Side-chain swaps in a minibinder against a UrcA family protein

The target was a UrcA family protein from Pseudoalteromonas.

Target sequence: MKKMIILIASVISIGYYLNAKASQSSFKKETEVKTFSDIYYKIETSSVSIDEIIIGATEFALTMCADRSYQEALGNTVQSCNHHFKMTKDRCASYLIKNSQRFYKDKTKVTLLTERFINCVS

Starting minibinder: SLEEKIRNVLKRYAEMGPQGLFALLMFLKKFYQRHGEENFEIGLEILKELMKDDPELFEFIKSRAEVLVEEYRIAQNN

The predicted pose of the binder on its target:
Amino acid sequence: MKKMIILIASVISIGYYLNAKASQSSFKKETEVKTFSDIYYKIETSSVSIDEIIIGATEFALTMCADRSYQEALGNTVQSCNHHFKMTKDRCASYLIKNSQRFYKDKTKVTLLTERFINCVS
Amino acid sequence: SLEEKIRNVLKRYAEMGPQGLFALLMFLKKFYQRHGEENFEIGLEILKELMKDDPELFEFIKSRAEVLVEEYRIAQNN
């Protein structure tokens, strides 16, 4: 938990907790990435693909769109957020894929790539 | 009031600690886009107060937000 750039709240809490569990040598099964936090769980024992980063970052972006009070404080609606995401996601994914490696093990790089995608679709 | 709504959103995610990082970052960037630099700086001051117990995380969020805002400014000028 000493890596400053990996201080993503949901990932840090889960990563800290899972690091304690991982020291018990409990692994072997390839993690299917469905959520943002699955990226950081998987990277503890394996690499993550750029496609998996986009899957997890997509889940985060849509979760934030669904946070009505967050969106209303910005003058948005859940629907305007979802619409903007839908209109931009393919272009943003393409830019990320064209400018990245296929796989990553470095949490710092994964964090910055996630930021880039989320910023692009926001 | 809008300020109360903004403070409540920032407080909720700041209390999550690192789990709220990207939500806070994107809020600040989009707040700049909608309301401009003066209000962006007000948002940063609110967040600084809310995160007084973790100034390193606050400075990290601030520095990333300023990068995203600068990229937005450059894009608007092209």

All structures and changes in binding described here were predicted by computation, and none was confirmed by measurement.

With F22M, the binder was predicted to hold the target more tightly. Phe22, on the binder's second helix, had rested against the target's Phe36, Phe60, Thr114, Glu115 and Ile118. Methionine kept Phe60, Glu115 and Ile118 in this model. Its slimmer, flexible chain may have fitted this largely hydrophobic patch more easily than a rigid ring. The mutant became the current lead.

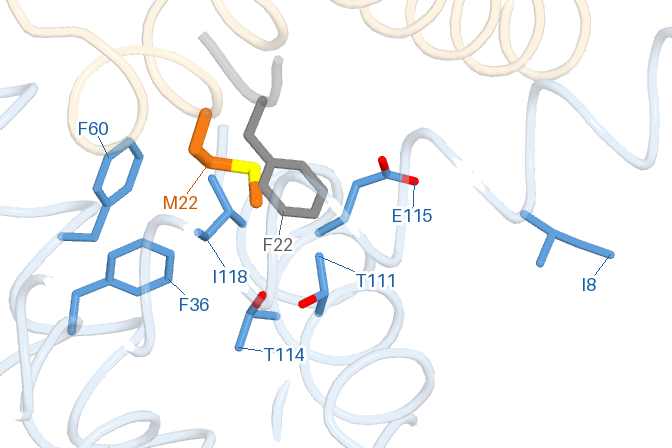
F22M, with the old side chain in gray, the new one in orange, and target residues including Phe36, Phe60 and Ile118 in blue. Throughout, dashed lines are the polar contacts of just the one model drawn; only those that persist from model to model count as bonds in the text.

Computed binding after M26H was far worse than that of the current lead. The binder's Met26, a turn further along the helix, had lain against the target's Ile118 and Asn119. Histidine still touched Ile118 and formed a hydrogen bond with Asn119, but the binder's Met22 lost contact with Ile118. The new bond apparently could not make up for a polar ring on a hydrophobic surface, and the swap was dropped.

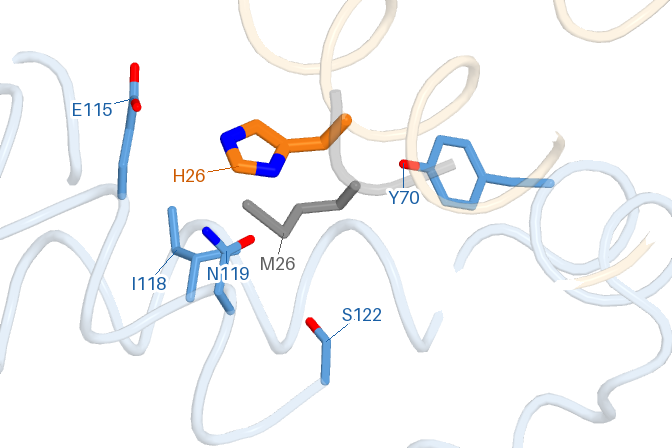
M26H beside the target's Glu115, Ile118 and Asn119.

A quick look at M26K showed a large predicted loss of binding. Lysine also touched the target's Ile118 and hydrogen-bonded to Asn119, but the binder shifted on the target. Its Lys29 lost a hydrogen bond to Asn119, and its Lys30 left the target's Ser122. Lysine is about as long and flexible as methionine, so its charge was the likely problem. Met26 stayed.

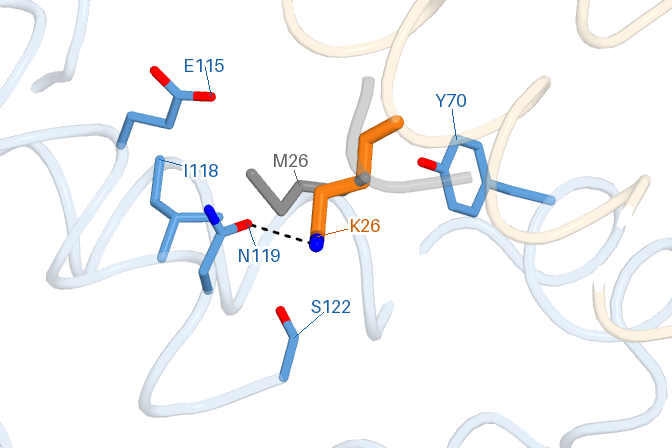
M26K beside the target's Ile118, Asn119 and Ser122.

Engineered into the current lead, A23Y loosened predicted binding. Ala23, on the binder's second helix, had sat against the target's Phe60 and Met64, with a backbone hydrogen bond to Tyr70. Tyrosine kept all of these and also leaned on Tyr70, but the binder's Tyr13 lost contact with Met64. The larger ring probably crowded a site that was already filled, and alanine was retained.

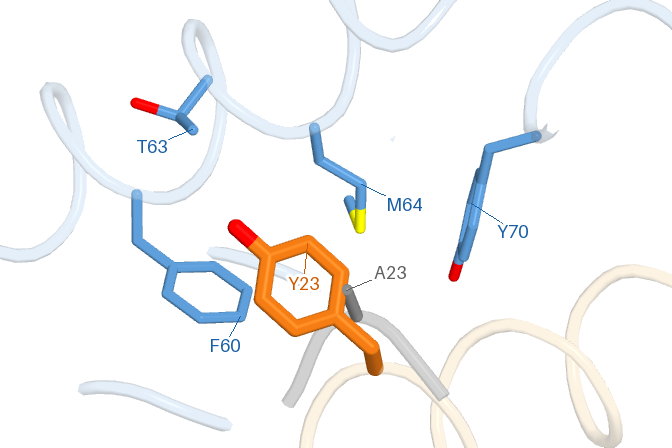
A23Y among the target's Phe60, Thr63, Met64 and Tyr70.

With E71L, the modelled binder appeared to bind about as tightly as before. Glu71, on its fourth helix, had only grazed the target's Asn119, and leucine found no lasting partner. A hydrophobic side chain seemed to have nothing to cover here, and the current lead was unchanged.

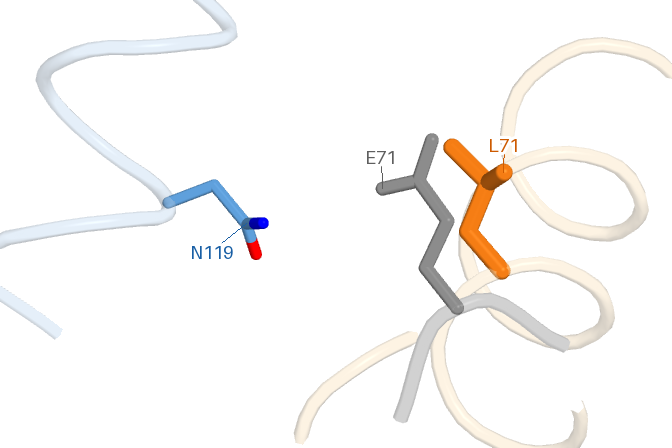
E71L near the target's Asn119.

Predicted binding after L25Q was on par with that of the current lead. Leu25, on the binder's second helix, had rested on the target's Glu115, which glutamine hardly reached. Meanwhile the binder's Gln19 settled against the target's Phe36 and Phe60, perhaps offsetting the loss. The swap was not carried forward.

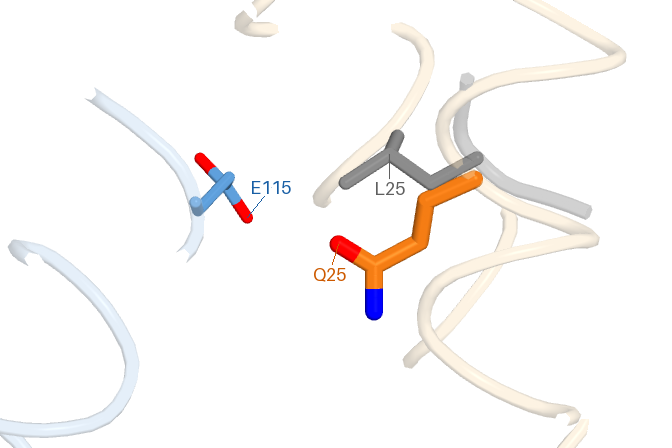
L25Q near the target's Glu115.

F31T seemed, by prediction, to help binding. Both the old and the new side chain, on the binder's second helix, merely brushed the target's Leu74. The differences lay elsewhere: the binder's Lys5 now touched the target's Ala73, and its His35 hydrogen-bonded to the backbone of that alanine. Removing a bulky ring may have let these neighbors approach. This mutant, F22M+F31T, became the current lead.

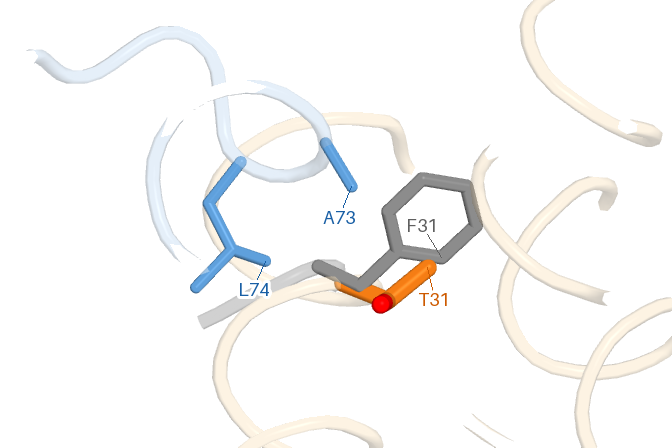
F31T beside the target's Ala73 and Leu74.

Introduced into that lead, R34K preserved computed binding. Arg34, late in the binder's second helix, had touched the target's Gly75 and hydrogen-bonded to Asn76 and to the backbone of Leu74 and Gly75. Lysine kept only the bond to Asn76. Exposed hydrogen bonds compete with water, which may explain why the others counted for so little. Arginine remained.

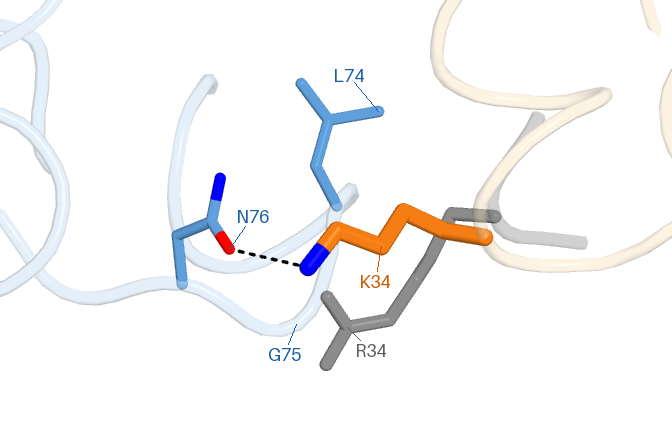
R34K beside the target's Leu74, Gly75 and Asn76.

With T31Y, the binder was expected to bind far less tightly. Tyrosine made only glancing contact with the target's Ala73 and Leu74. The binder's Lys5 and His35 both let go of Ala73, and its Arg34 lost the bond to the target's Asn76. Restoring a ring thus undid the contacts gained with threonine, supporting the idea that bulk here obstructed neighboring residues. Thr31 was kept.

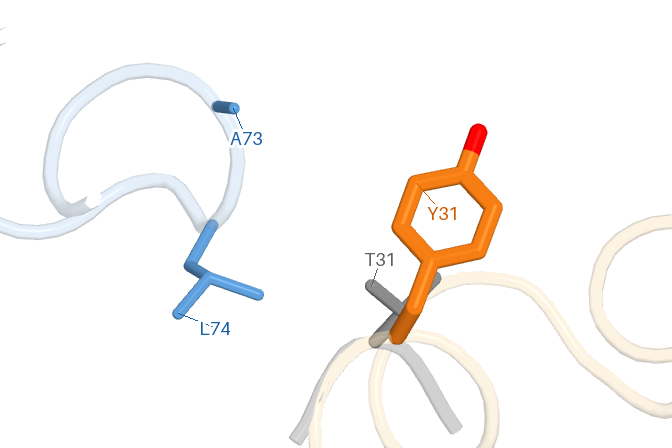
T31Y beside the target's Ala73 and Leu74.

Modelled binding after K29M roughly matched that of the current lead. Lys29, on the binder's second helix, had hydrogen-bonded to the target's Asn119. Methionine lay against that residue instead, while the binder's Met26 lost contact with it. The exchange appeared to be an even one, and it was not adopted.

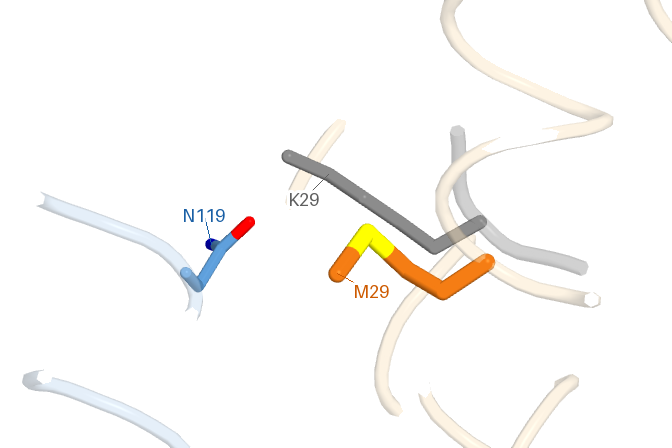
K29M near the target's Asn119.

R12F came out neutral for predicted binding. Arg12, on the binder's first helix, had formed a salt bridge with the target's Asp67 and a hydrogen bond with Ser69, whereas phenylalanine made no persistent contact. Pairing charges means stripping some water from both, so even a convincing salt bridge may have offered little net benefit. The current lead kept arginine.

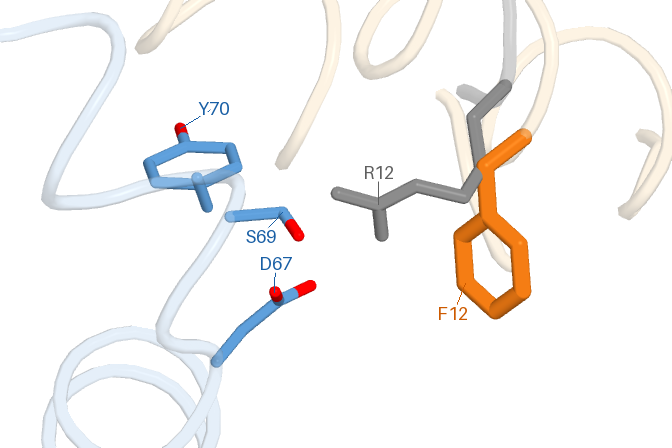
R12F near the target's Asp67, Ser69 and Tyr70.

Built into the current lead, K29I left expected binding about the same. Isoleucine gave up the hydrogen bond to the target's Asn119 and scarcely touched it, but the binder's Lys30 and Gln33 formed hydrogen bonds with it instead. The binder's Arg34 also lost its bond to the backbone of the target's Gly75. As with methionine, the lysine's own bond seemed dispensable, though with nothing gained Lys29 stayed.

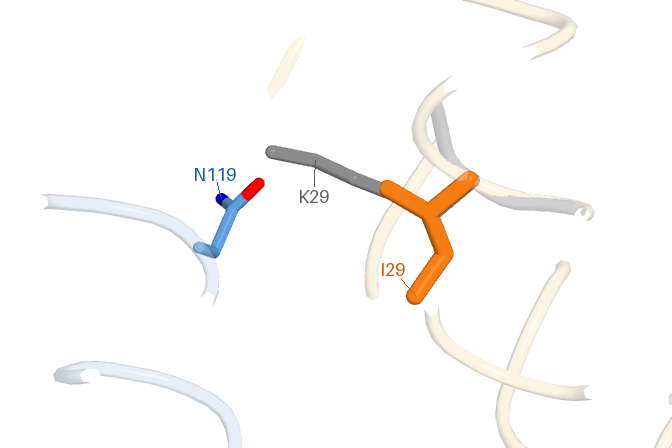
K29I near the target's Asn119, with the old binder laid onto the new pose.

With L68K, the binder was predicted to bind less tightly. Leu68, on its fourth helix, had pressed against the target's Glu115. Lysine formed a salt bridge with that glutamate, while the binder's Lys30 lost contact with the target's Ser122. Glu115 had paired with the binder's Arg64 from the start, so another positive charge may have been worth less than leucine's nonpolar contact. The swap was set aside.

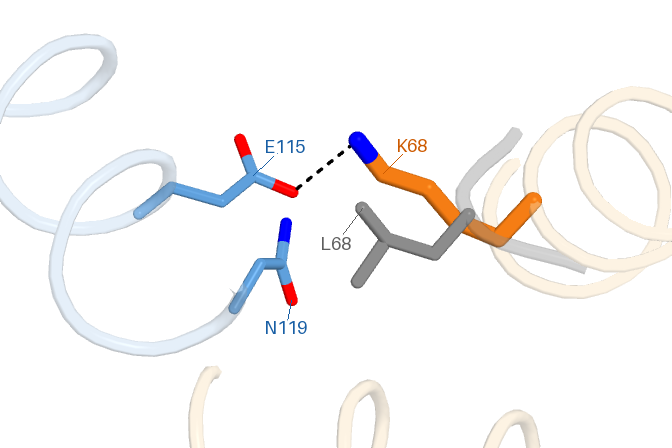
L68K beside the target's Glu115 and Asn119.

Computed binding after M22R fell far below that of the current lead. In that lead, the binder's Met22 touched the target's Phe36, Phe60, Glu115 and Ile118. Arginine kept the phenylalanines and hydrogen-bonded to the target's Tyr40, but left Glu115 and Ile118. The binder's Met26 and Lys30 also came away from the target's Asn119 and Ser122, respectively. Placing a charge in this hydrophobic patch was probably costly, and methionine remained.

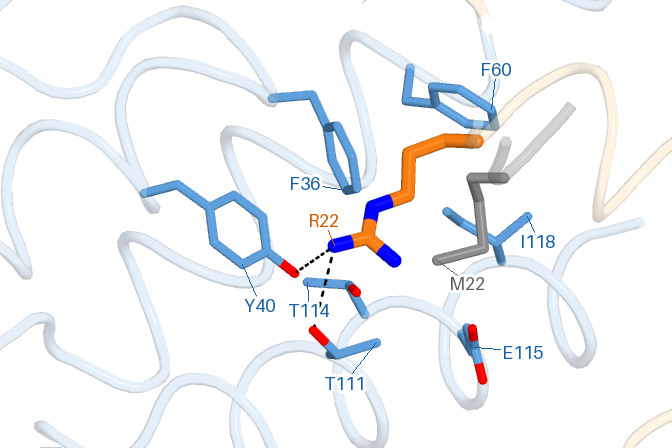
M22R among the target's Phe36, Tyr40, Phe60 and Ile118.

The prediction for L25I suggested that it helped binding. Isoleucine had less contact with the target's Glu115 than leucine had, but the binder's Glu71 gained a salt bridge with the target's Arg116. Glutamine had also withdrawn from Glu115, without benefit, so the local contacts did not explain the gain. Isoleucine's branched shape may have adjusted how the binder's helices sat together. The mutant became the current lead.

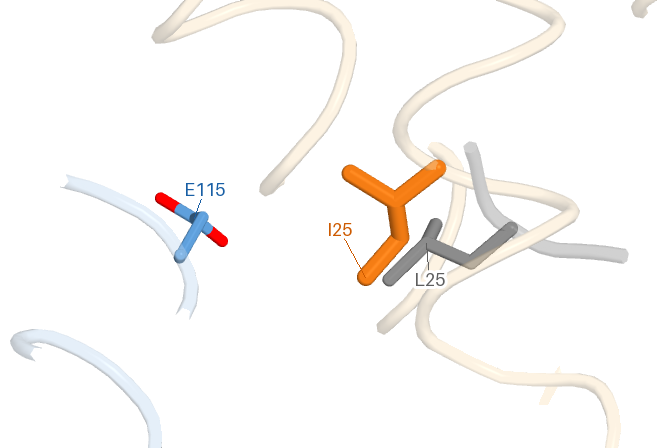
L25I near the target's Glu115.

Added to this lead, R73K preserved predicted binding. At this position on the binder's fourth helix, neither arginine nor lysine made sustained contact with the target, and the charge was unchanged. The swap was not kept.

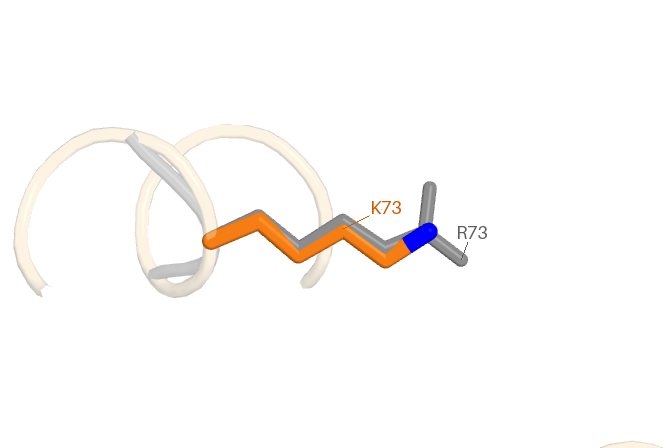
R73K, with no target residue close enough to be drawn.

With M26I, the modelled binder appeared to bind just as tightly. Isoleucine retained methionine's contacts with the target's Ile118 and Asn119 and lost the one with Glu115. Set beside histidine and lysine, this suggested that the position needed hydrophobic character more than a particular shape. The current lead kept Met26.

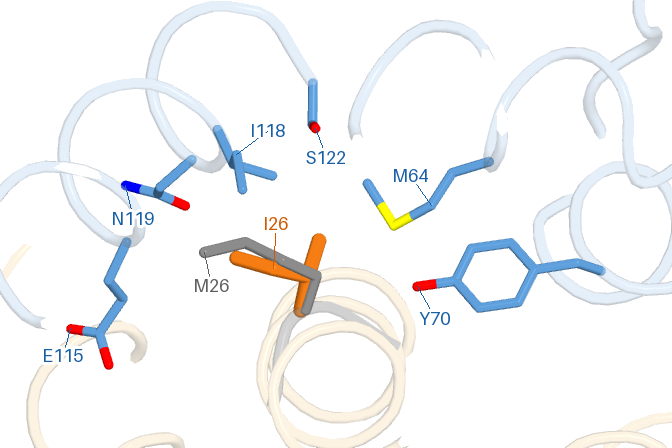
M26I beside the target's Glu115, Ile118 and Asn119.

The best design overall was F22M+L25I+F31T. It was predicted to bind far better than the starting minibinder, and its interface was modelled with confidence.

Final sequence: SLEEKIRNVLKRYAEMGPQGLMALIMFLKKTYQRHGEENFEIGLEILKELMKDDPELFEFIKSRAEVLVEEYRIAQNN

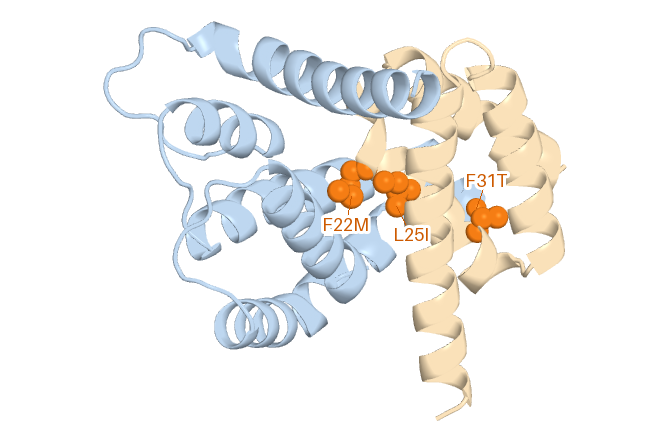
The final complex, with the target in pale blue, the binder in pale orange, and the side chains changed by F22M+L25I+F31T as orange spheres.

The predictions favored a binder whose second helix laid nonpolar side chains across the target's Phe36, Phe60 and Ile118, with methionine at 22, methionine or isoleucine at 26, and a small alanine at 23. The binder's Tyr13 and Phe27, never varied, covered the region around the target's Tyr70. Threonine was preferred to an aromatic ring at binder position 31, as was isoleucine to leucine at 25, both apparently through contacts made by other residues. On the binder's fourth helix, leucine suited position 68, alongside the salt bridges from Arg64 and Glu71.

The binder's polar contacts at 12, 29 and 34 could each be altered with little predicted effect. The swaps to avoid, by these predictions, were a charge at 22 or 68, a charged or polar side chain at 26, and a bulky ring at 23 or 31, even when the new residue brought a hydrogen bond or salt bridge of its own.